Engineer: This site on a DUF3885 domain-containing protein from Rhodobacterales mixes aromatic rings with acidic and basic side chains. How does a binder cover the greasy parts without putting a charge beside its like?

The target is: MKTIFTSIQDQFGVRELPPSLFHAFDNALRFDLGGKESYIHFPMRRFSQAYERACTIAHAHFEDSSEIYLLLSSYGLEQPSKKRLNHIEFCGIERSDVQYVGRTAQHDEEHMAEFGCDQFRHWDIVKVNDKRSISDIMWLCIASEMIIEPAFHSTKAYLVDAKNCLILHAYDDRGLDVVSLNKAKLSELFIKFNKWLLEYDLARMNAMFAPDD

The starting minibinder, of 94 residues, is: RRRRFDDIDDEFIFELIDQFRNRFGGDDDDDDYIIYLLRFAIRELFREDFNEGDFDRLREDIREVLKEYFGDDDDDDDEDLFDFLERIRDFLFA

A model of the two together, with the target as the first chain:
Amino acid sequence: MKTIFTSIQDQFGVRELPPSLFHAFDNALRFDLGGKESYIHFPMRRFSQAYERACTIAHAHFEDSSEIYLLLSSYGLEQPSKKRLNHIEFCGIERSDVQYVGRTAQHDEEHMAEFGCDQFRHWDIVKVNDKRSISDIMWLCIASEMIIEPAFHSTKAYLVDAKNCLILHAYDDRGLDVVSLNKAKLSELFIKFNKWLLEYDLARMNAMFAPDD
Amino acid sequence: RRRRFDDIDDEFIFELIDQFRNRFGGDDDDDDYIIYLLRFAIRELFREDFNEGDFDRLREDIREVLKEYFGDDDDDDDEDLFDFLERIRDFLFA
Repeated sequence: MKTIFTSIQDQFGVRELPPSLFHAFDNALRFDLGGKESYIHFPMRRFSQAYERACTIAHAHFEDSSEIYLLLSSYGLEQPSKKRLNHIEFCGIERSDVQYVGRTAQHDEEHMAEFGCDQFRHWDIVKVNDKRSISDIMWLCIASEMIIEPAFHSTKAYLVDAKNCLILHAYDDRGLDVVSLNKAKLSELFIKFNKWLLEYDLARMNAMFAPDD
Repeated sequence: RRRRFDDIDDEFIFELIDQFRNRFGGDDDDDDYIIYLLRFAIRELFREDFNEGDFDRLREDIREVLKEYFGDDDDDDDEDLFDFLERIRDFLFA
């Protein structure tokens, strides 16, 4: 069992990082990346806006971080081929440093009942030694559901600073979640990037983070 | 009432796309645009403000984009995509 992966589990009180950080944690923000740019008519405009917003938020979130880990979640019955990691070296991360740490089972009964598939989440971890890699990783996340390469395929990425208790998950061109166990850190992001908060969830975030006047 | 999924339930969406590839698609690059439209359609179907009456408009929007991409030719690829989307609609609004 890997001590860093276990430390992250213990610190955040989870067996695995959930797909929806925003719904799993009280101290969370959800940002709108692609916004109103059309997915089918203007994919380049949508990608460009999502990438710019994601990079801006991610560098702000981790600006004081000295140690960041990339956690990859890959879907499949079998442990995925190392070929899914081919793009990681474009991010300035040596593929040989990436360590497989195990799998977790999917337990969505509606999913299994309707479509008859069992899948696992397979986890890999690597330390990020250069903050410039954050922007490269944001590209791969945003591109993952767009017709743009290079991209992650069947793989989701989480950036974690275990020392400062920070998580970031850009799930695709639609949005990005941030978590901190330090509410004041998220209050700063809430104010700074208020115009990019996802409108659908704004009432909840206002209740948690808006200043009293 | 429509069954709810979070708009970031990636495992379920991955499964739907994988099923479509296994039933109707090949592995080649020519299917990438159809998969892109499938992703678009799935995203619309899973919006919380999407209701069953909106499905006809979604079909029309996708048909129009397919016509622009493939031209005016009759193309049976539409039929497989829409059959699959109707199954998803029935699942969501059962």

Analyst: Each mutant is compared with the best design so far. The structures and the binding changes alike are computed, and none is confirmed by measurement.

Engineer: In binder helix 2, Y36 hydrogen-bonds to the backbone of target Y39 and touches I40, M146 and I147, while binder F40 rests on target Y39 and I40. Y36F with F40L: keep or toss, binding-wise?

Analyst: Toss; predicted binding is far worse. The mutant cannot be placed reliably on the target. Losing a hydroxyl and a ring may loosen this patch, but neither loss can be singled out.

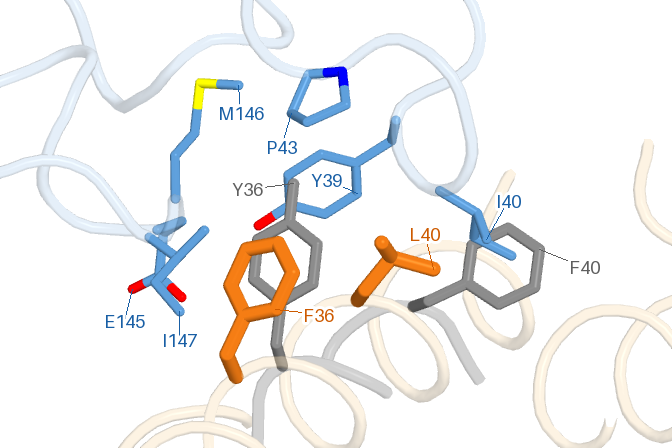
Y36F and F40L, with old side chains gray, new ones orange, and target residues including Y39, I40 and M146 blue. The close-ups each come from a single predicted structure, whose polar contacts are dashed; the discussion ignores those that don't recur across predictions.

Engineer: Binder R3, in the opening loop, forms a salt bridge with target E110. Does R3K make a weaker binder?

Analyst: Not weaker, just about equivalent in the prediction. Lysine only grazes E110, but binder R4 pairs with target D201, perhaps compensating. The starting design stays.

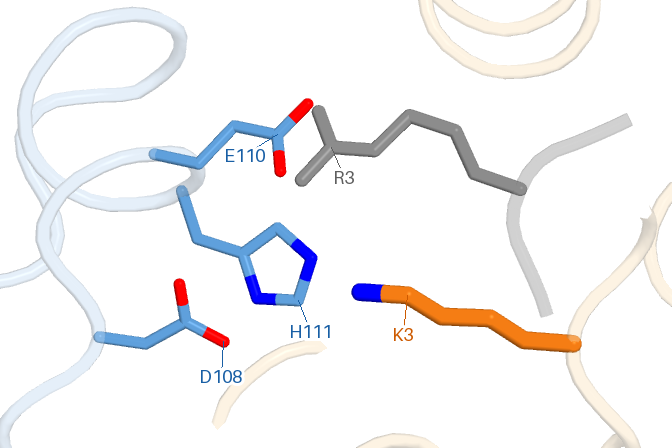
R3K near target D108, E110 and H111, with the old binder laid onto the new pose.

Engineer: Consider F12I in helix 1, where the phenylalanine lies against target H111 and F115. Does it raise, lower or preserve binding?

Analyst: It raises predicted binding and is carried forward. Isoleucine keeps both partners while the binder shifts, bringing its F5 to target R174 and its D6 to target R30, though its Q19 loses a hydrogen bond. The smaller side chain may allow better seating overall.

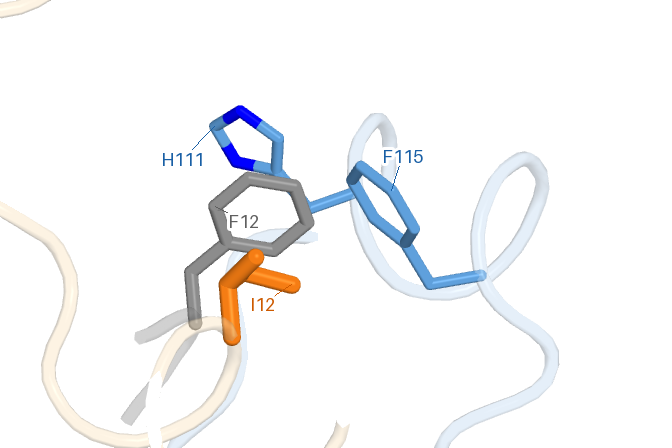
F12I beside target H111 and F115.

Engineer: Binder loop residue D49 has no steady partner. Does D49E make the association less stable?

Analyst: No, computed stability is about the same, and the mutation is not kept. The longer acid just brushes target Y200, probably too lightly to matter.

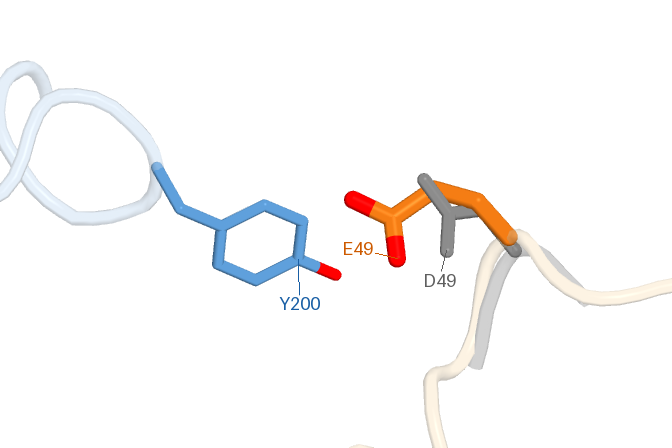
D49E beside target Y200.

Engineer: Binder R4 touches target Y200, I12 meets target H111 and F115, and F14 lies on target S154. R4F, I12N and F14H together: keep or toss?

Analyst: Either; predicted binding hardly changes, so the best design so far stands. Asparagine gives up the contacts at position 12, while the backbone of F4 hydrogen-bonds to target R174 and H14 bonds to target Y75. Gains and losses may cancel.

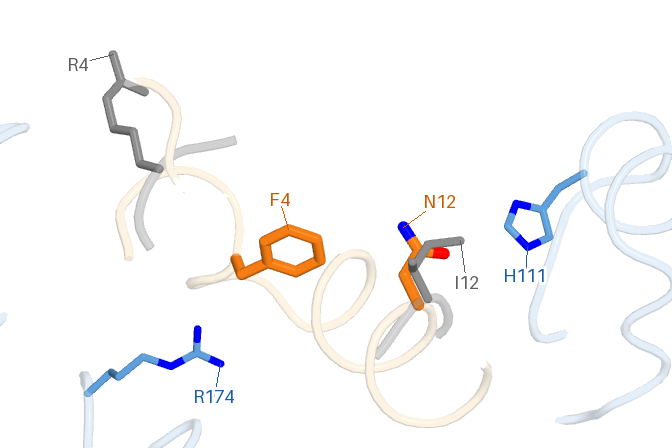
R4F and I12N with target H111 and R174, the old binder overlaid on the new pose.

Engineer: Binder D6 pairs with target R30, while D7, at the start of helix 1, has no lasting contact. I wonder whether D6P with D7I weakens binding.

Analyst: It is modelled as equivalent, and neither is kept. Both new residues touch target Y171, isoleucine also reaches S20, and the proline backbone bonds to target R174. That plausibly offsets the lost salt bridge.

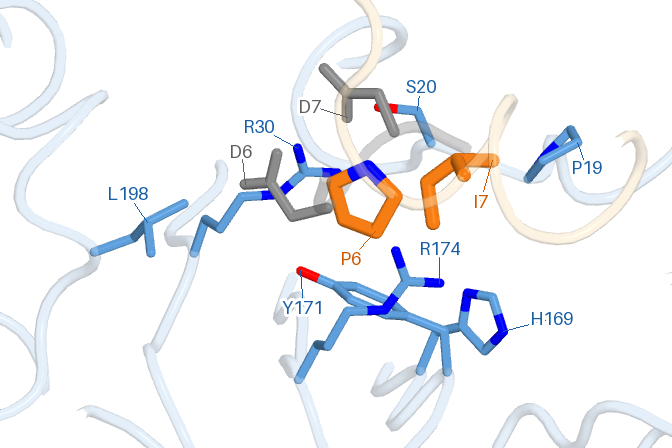
D6P and D7I among target S20, R30, Y171 and R174.

Engineer: Consider R3K, D10S and E11Q. Binder R3 is now unengaged. D10 pairs with target K156 but lies near acidic E145, and E11 touches target Y75, C117 and Q119. Does binding rise, fall or hold?

Analyst: It is predicted to rise, and all three are kept. Serine hydrogen-bonds to both E145 and K156, glutamine stays on Y75, and lysine pairs with target D108. A neutral hydroxyl can serve both charges without repelling either, which may help, though the credit belongs to the set.

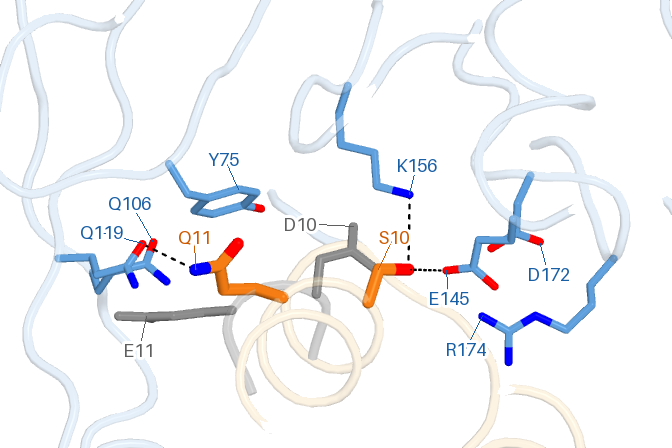
D10S and E11Q with target Y75, Q119, E145 and K156.

Engineer: Binder R1 is free, Q19 again bonds to the backbone of target F115, and R39 in helix 2 leans on target E145. Do R1L, Q19N and R39K make the association less stable?

Analyst: Yes, it is computed to be less stable, so they are dropped. Leucine and asparagine find no steady partner, although lysine forms a salt bridge with E145. The binder shifts, and its S10 loses the bond to target K156. Asparagine may be too short to reach the target backbone.

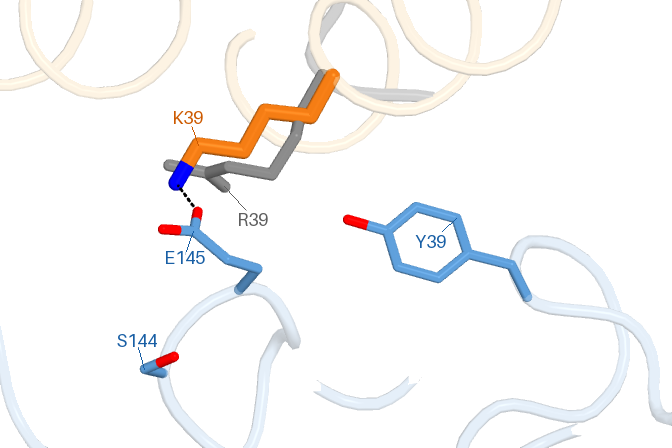
R39K near target Y39, S144 and E145.

Engineer: Binder loop residue F5 nestles among target R30, Y171, R174, G175 and L198. Binder R43, in helix 2, pairs with target E145 and D173. F5K with R43K: keep or toss?

Analyst: Toss; predicted binding worsens. K5 holds nothing steadily, K43 keeps only D173 of the two acids, and the pose moves. Lysine probably replaces neither a well-packed ring nor arginine's broad charged group, but the effects are not separated.

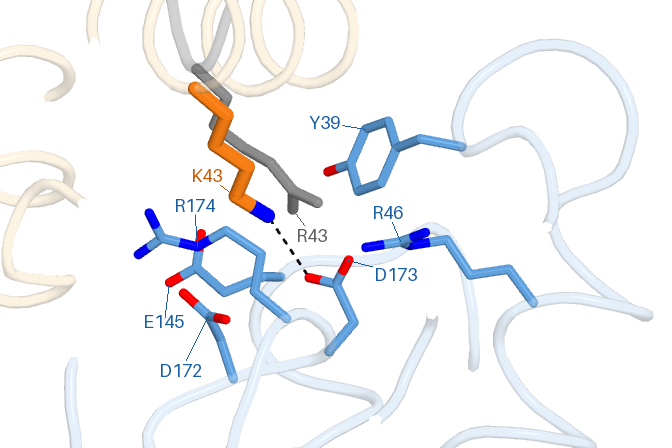
R43K among target E145, D173 and R174.

Engineer: Binder R39 touches target E145, and binder loop residue E48 hydrogen-bonds to target Y200. Would R39H with E48D give a weaker binder?

Analyst: Yes, a weaker one by prediction, so neither is kept. Histidine still touches E145, but aspartate scarcely reaches Y200. Shorter reach at 48 and less positive charge at 39 could both contribute.

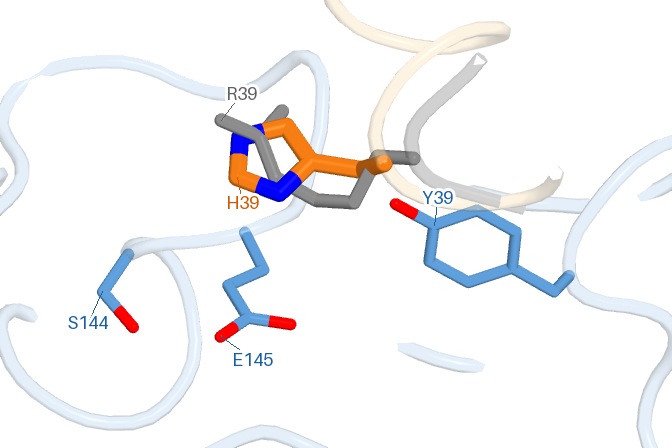
R39H near target Y39, S144 and E145.

Engineer: Consider D7L with D49E. Binder D7 now pairs with target R121 and hydrogen-bonds to P19, Y158 and H169, while binder D49 remains free. Is binding raised, lowered or preserved?

Analyst: Preserved, in the prediction, and the best design so far stays. Leucine settles on target Y171 and R174, and E49 remains unengaged. The binder shifts and its I8 backbone bonds to R174, so rearrangement may make up for the lost polar network.

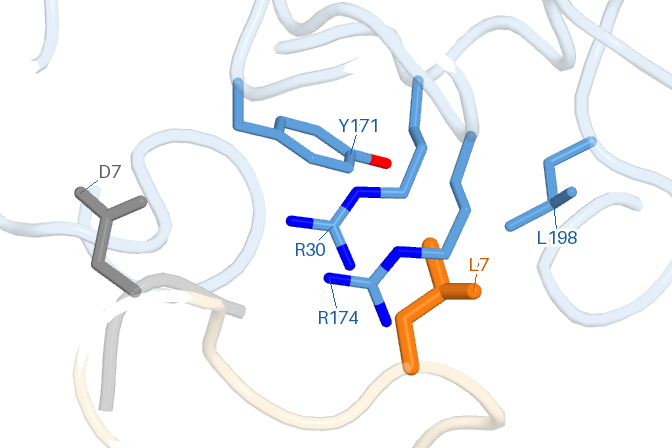
D7L with target R30, Y171, R174 and L198, the old binder overlaid on the new pose.

Engineer: Binder F14, in helix 1, rests against target S154, and D49 still has no partner. Does F14D with D49E make the association less stable?

Analyst: No, it is predicted to become more stable, and both are carried forward. The acids only skim target S154 and Y200, which doesn't explain the gain. Elsewhere, binder K3, R4 and I8 pick up target H23, L198 and H107, respectively. D49E alone is neutral in an earlier design, which hints at F14D without isolating it.

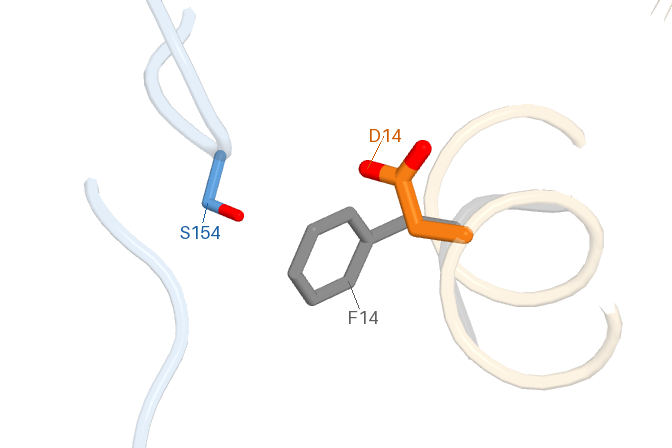
F14D beside target S154.

Engineer: Binder Q11 hydrogen-bonds to target Q106 and touches Y75 and M112. Binder Y36 bonds to the backbone of target Y39, and L37 meets target I40. Q11L, Y36F and L37M: keep or toss?

Analyst: Toss; modelled binding worsens. Leucine keeps Y75, phenylalanine keeps the ring's neighbours and methionine keeps I40, but both hydrogen bonds vanish. Nonpolar contact alone seems insufficient, and both mutants containing Y36F fare poorly, though each has other mutations.

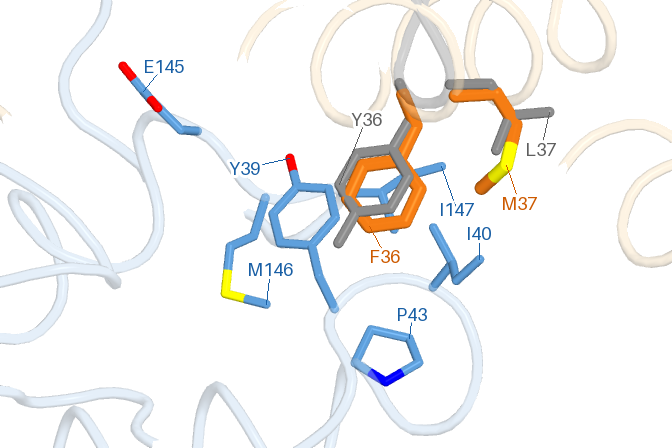
Y36F and L37M against target Y39, I40, M146 and I147.

Engineer: Binder Q19, in helix 1, bonds to the backbone of target F115. I wonder whether Q19L alone makes a weaker binder.

Analyst: Yes, it is expected to be weaker, so glutamine stays. Leucine makes no steady contact, and binder K3 and R4 lose contacts too. Together with the Q19N mutant, this suggests that the position needs both an amide and enough length.

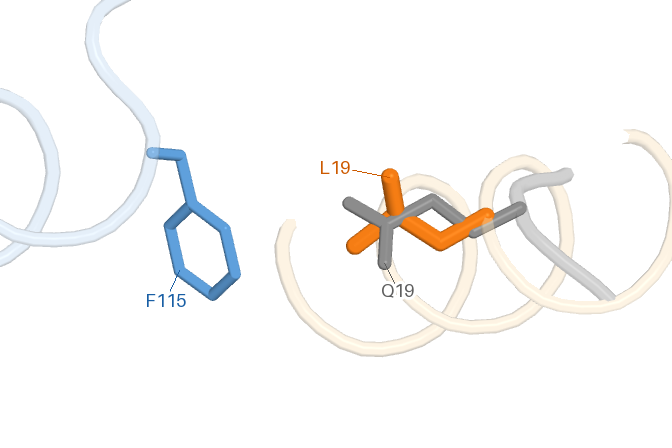
Q19L beside target F115.

Engineer: Consider R39Y with F46I, both in helix 2. The arginine now forms a salt bridge with target E145, and the phenylalanine touches target F115. Do they raise, lower or preserve binding?

Analyst: They lower predicted binding sharply and are dropped. Tyrosine touches E145 without pairing charges, isoleucine loses F115, and the binder shifts. Two separate footholds are probably weakened at once.

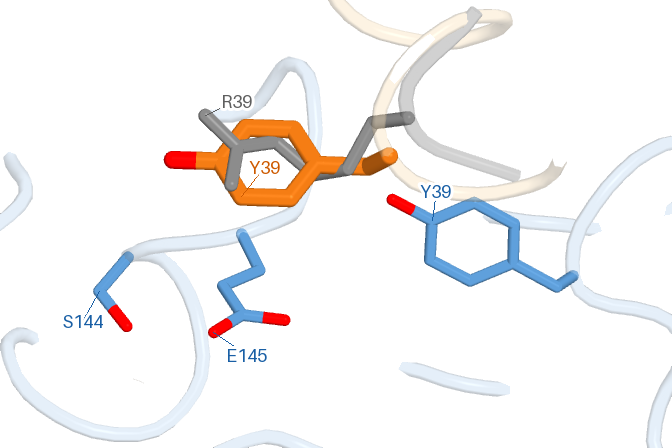
Binder R39Y near target Y39, S144 and E145.

Engineer: Binder D14 grazes target S154, and R39 pairs with target E145. Do D14G and R39S make the association less stable?

Analyst: Yes, far less stable as computed, so neither is kept. Serine hydrogen-bonds to target Y39 instead, glycine hardly touches E145, and the pose changes. The lost salt bridge may matter, and glycine may also loosen helix 1.

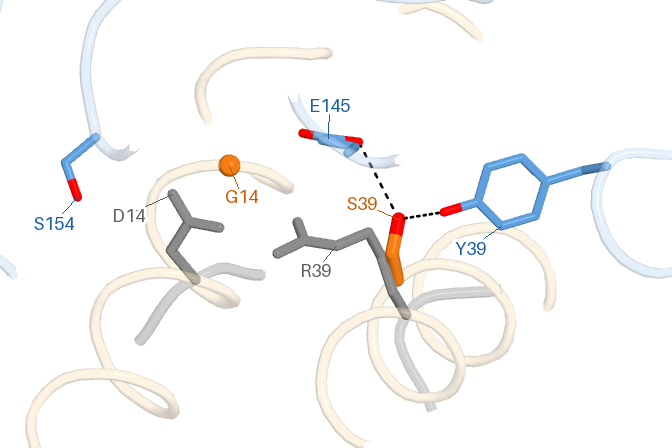
R39S and D14G with target Y39, E145 and S154.

Engineer: Which design is best overall?

Analyst: The one carrying R3K, D10S, E11Q, F12I, F14D and D49E. It is predicted to bind far better than the start, with a confidently modelled interface.

Its sequence is: RRKRFDDIDSQIIDELIDQFRNRFGGDDDDDDYIIYLLRFAIRELFREEFNEGDFDRLREDIREVLKEYFGDDDDDDDEDLFDFLERIRDFLFA

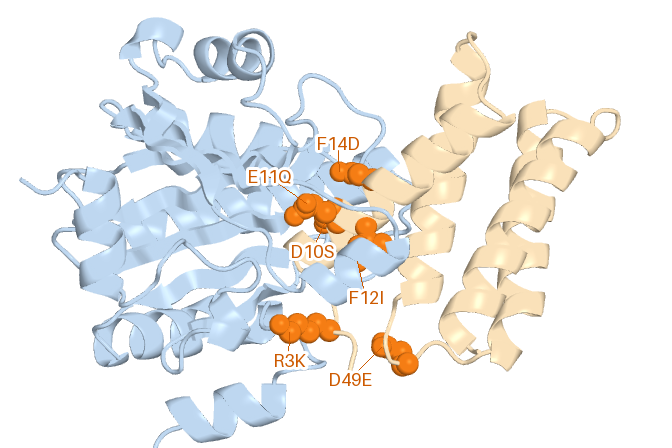
The final complex, with the target pale blue, the binder pale orange and side chains that differ from the start as orange spheres.

Engineer: What does this target want from a binder?

Analyst: The predictions favor rings in three places: binder F5 among target R30, Y171 and R174; binder Y36 and F40 around target Y39; and binder F46 and F91 on target F115. Binder I12 and L16 also meet F115, and isoleucine does better than phenylalanine at 12.

They favor neutral hydrogen-bonding groups along helix 1, with serine at 10 between target E145 and K156, and glutamines at 11 and 19. Long charged side chains suit the other polar sites: arginines at 39 and 43 for the target's acidic patch of E145 and D173, and glutamate at 48 for target Y200. Binder position 7 tolerates nonpolar replacements despite its polar contacts.

They argue against shortening those long side chains, replacing the ring at 5 with a charge, putting glycine at 14, or removing the hydrogen-bonding groups at 11, 19 and 36. The preferences at 12 and 19 rest on single mutations, while the others are inferred from combined mutations or from contacts alone.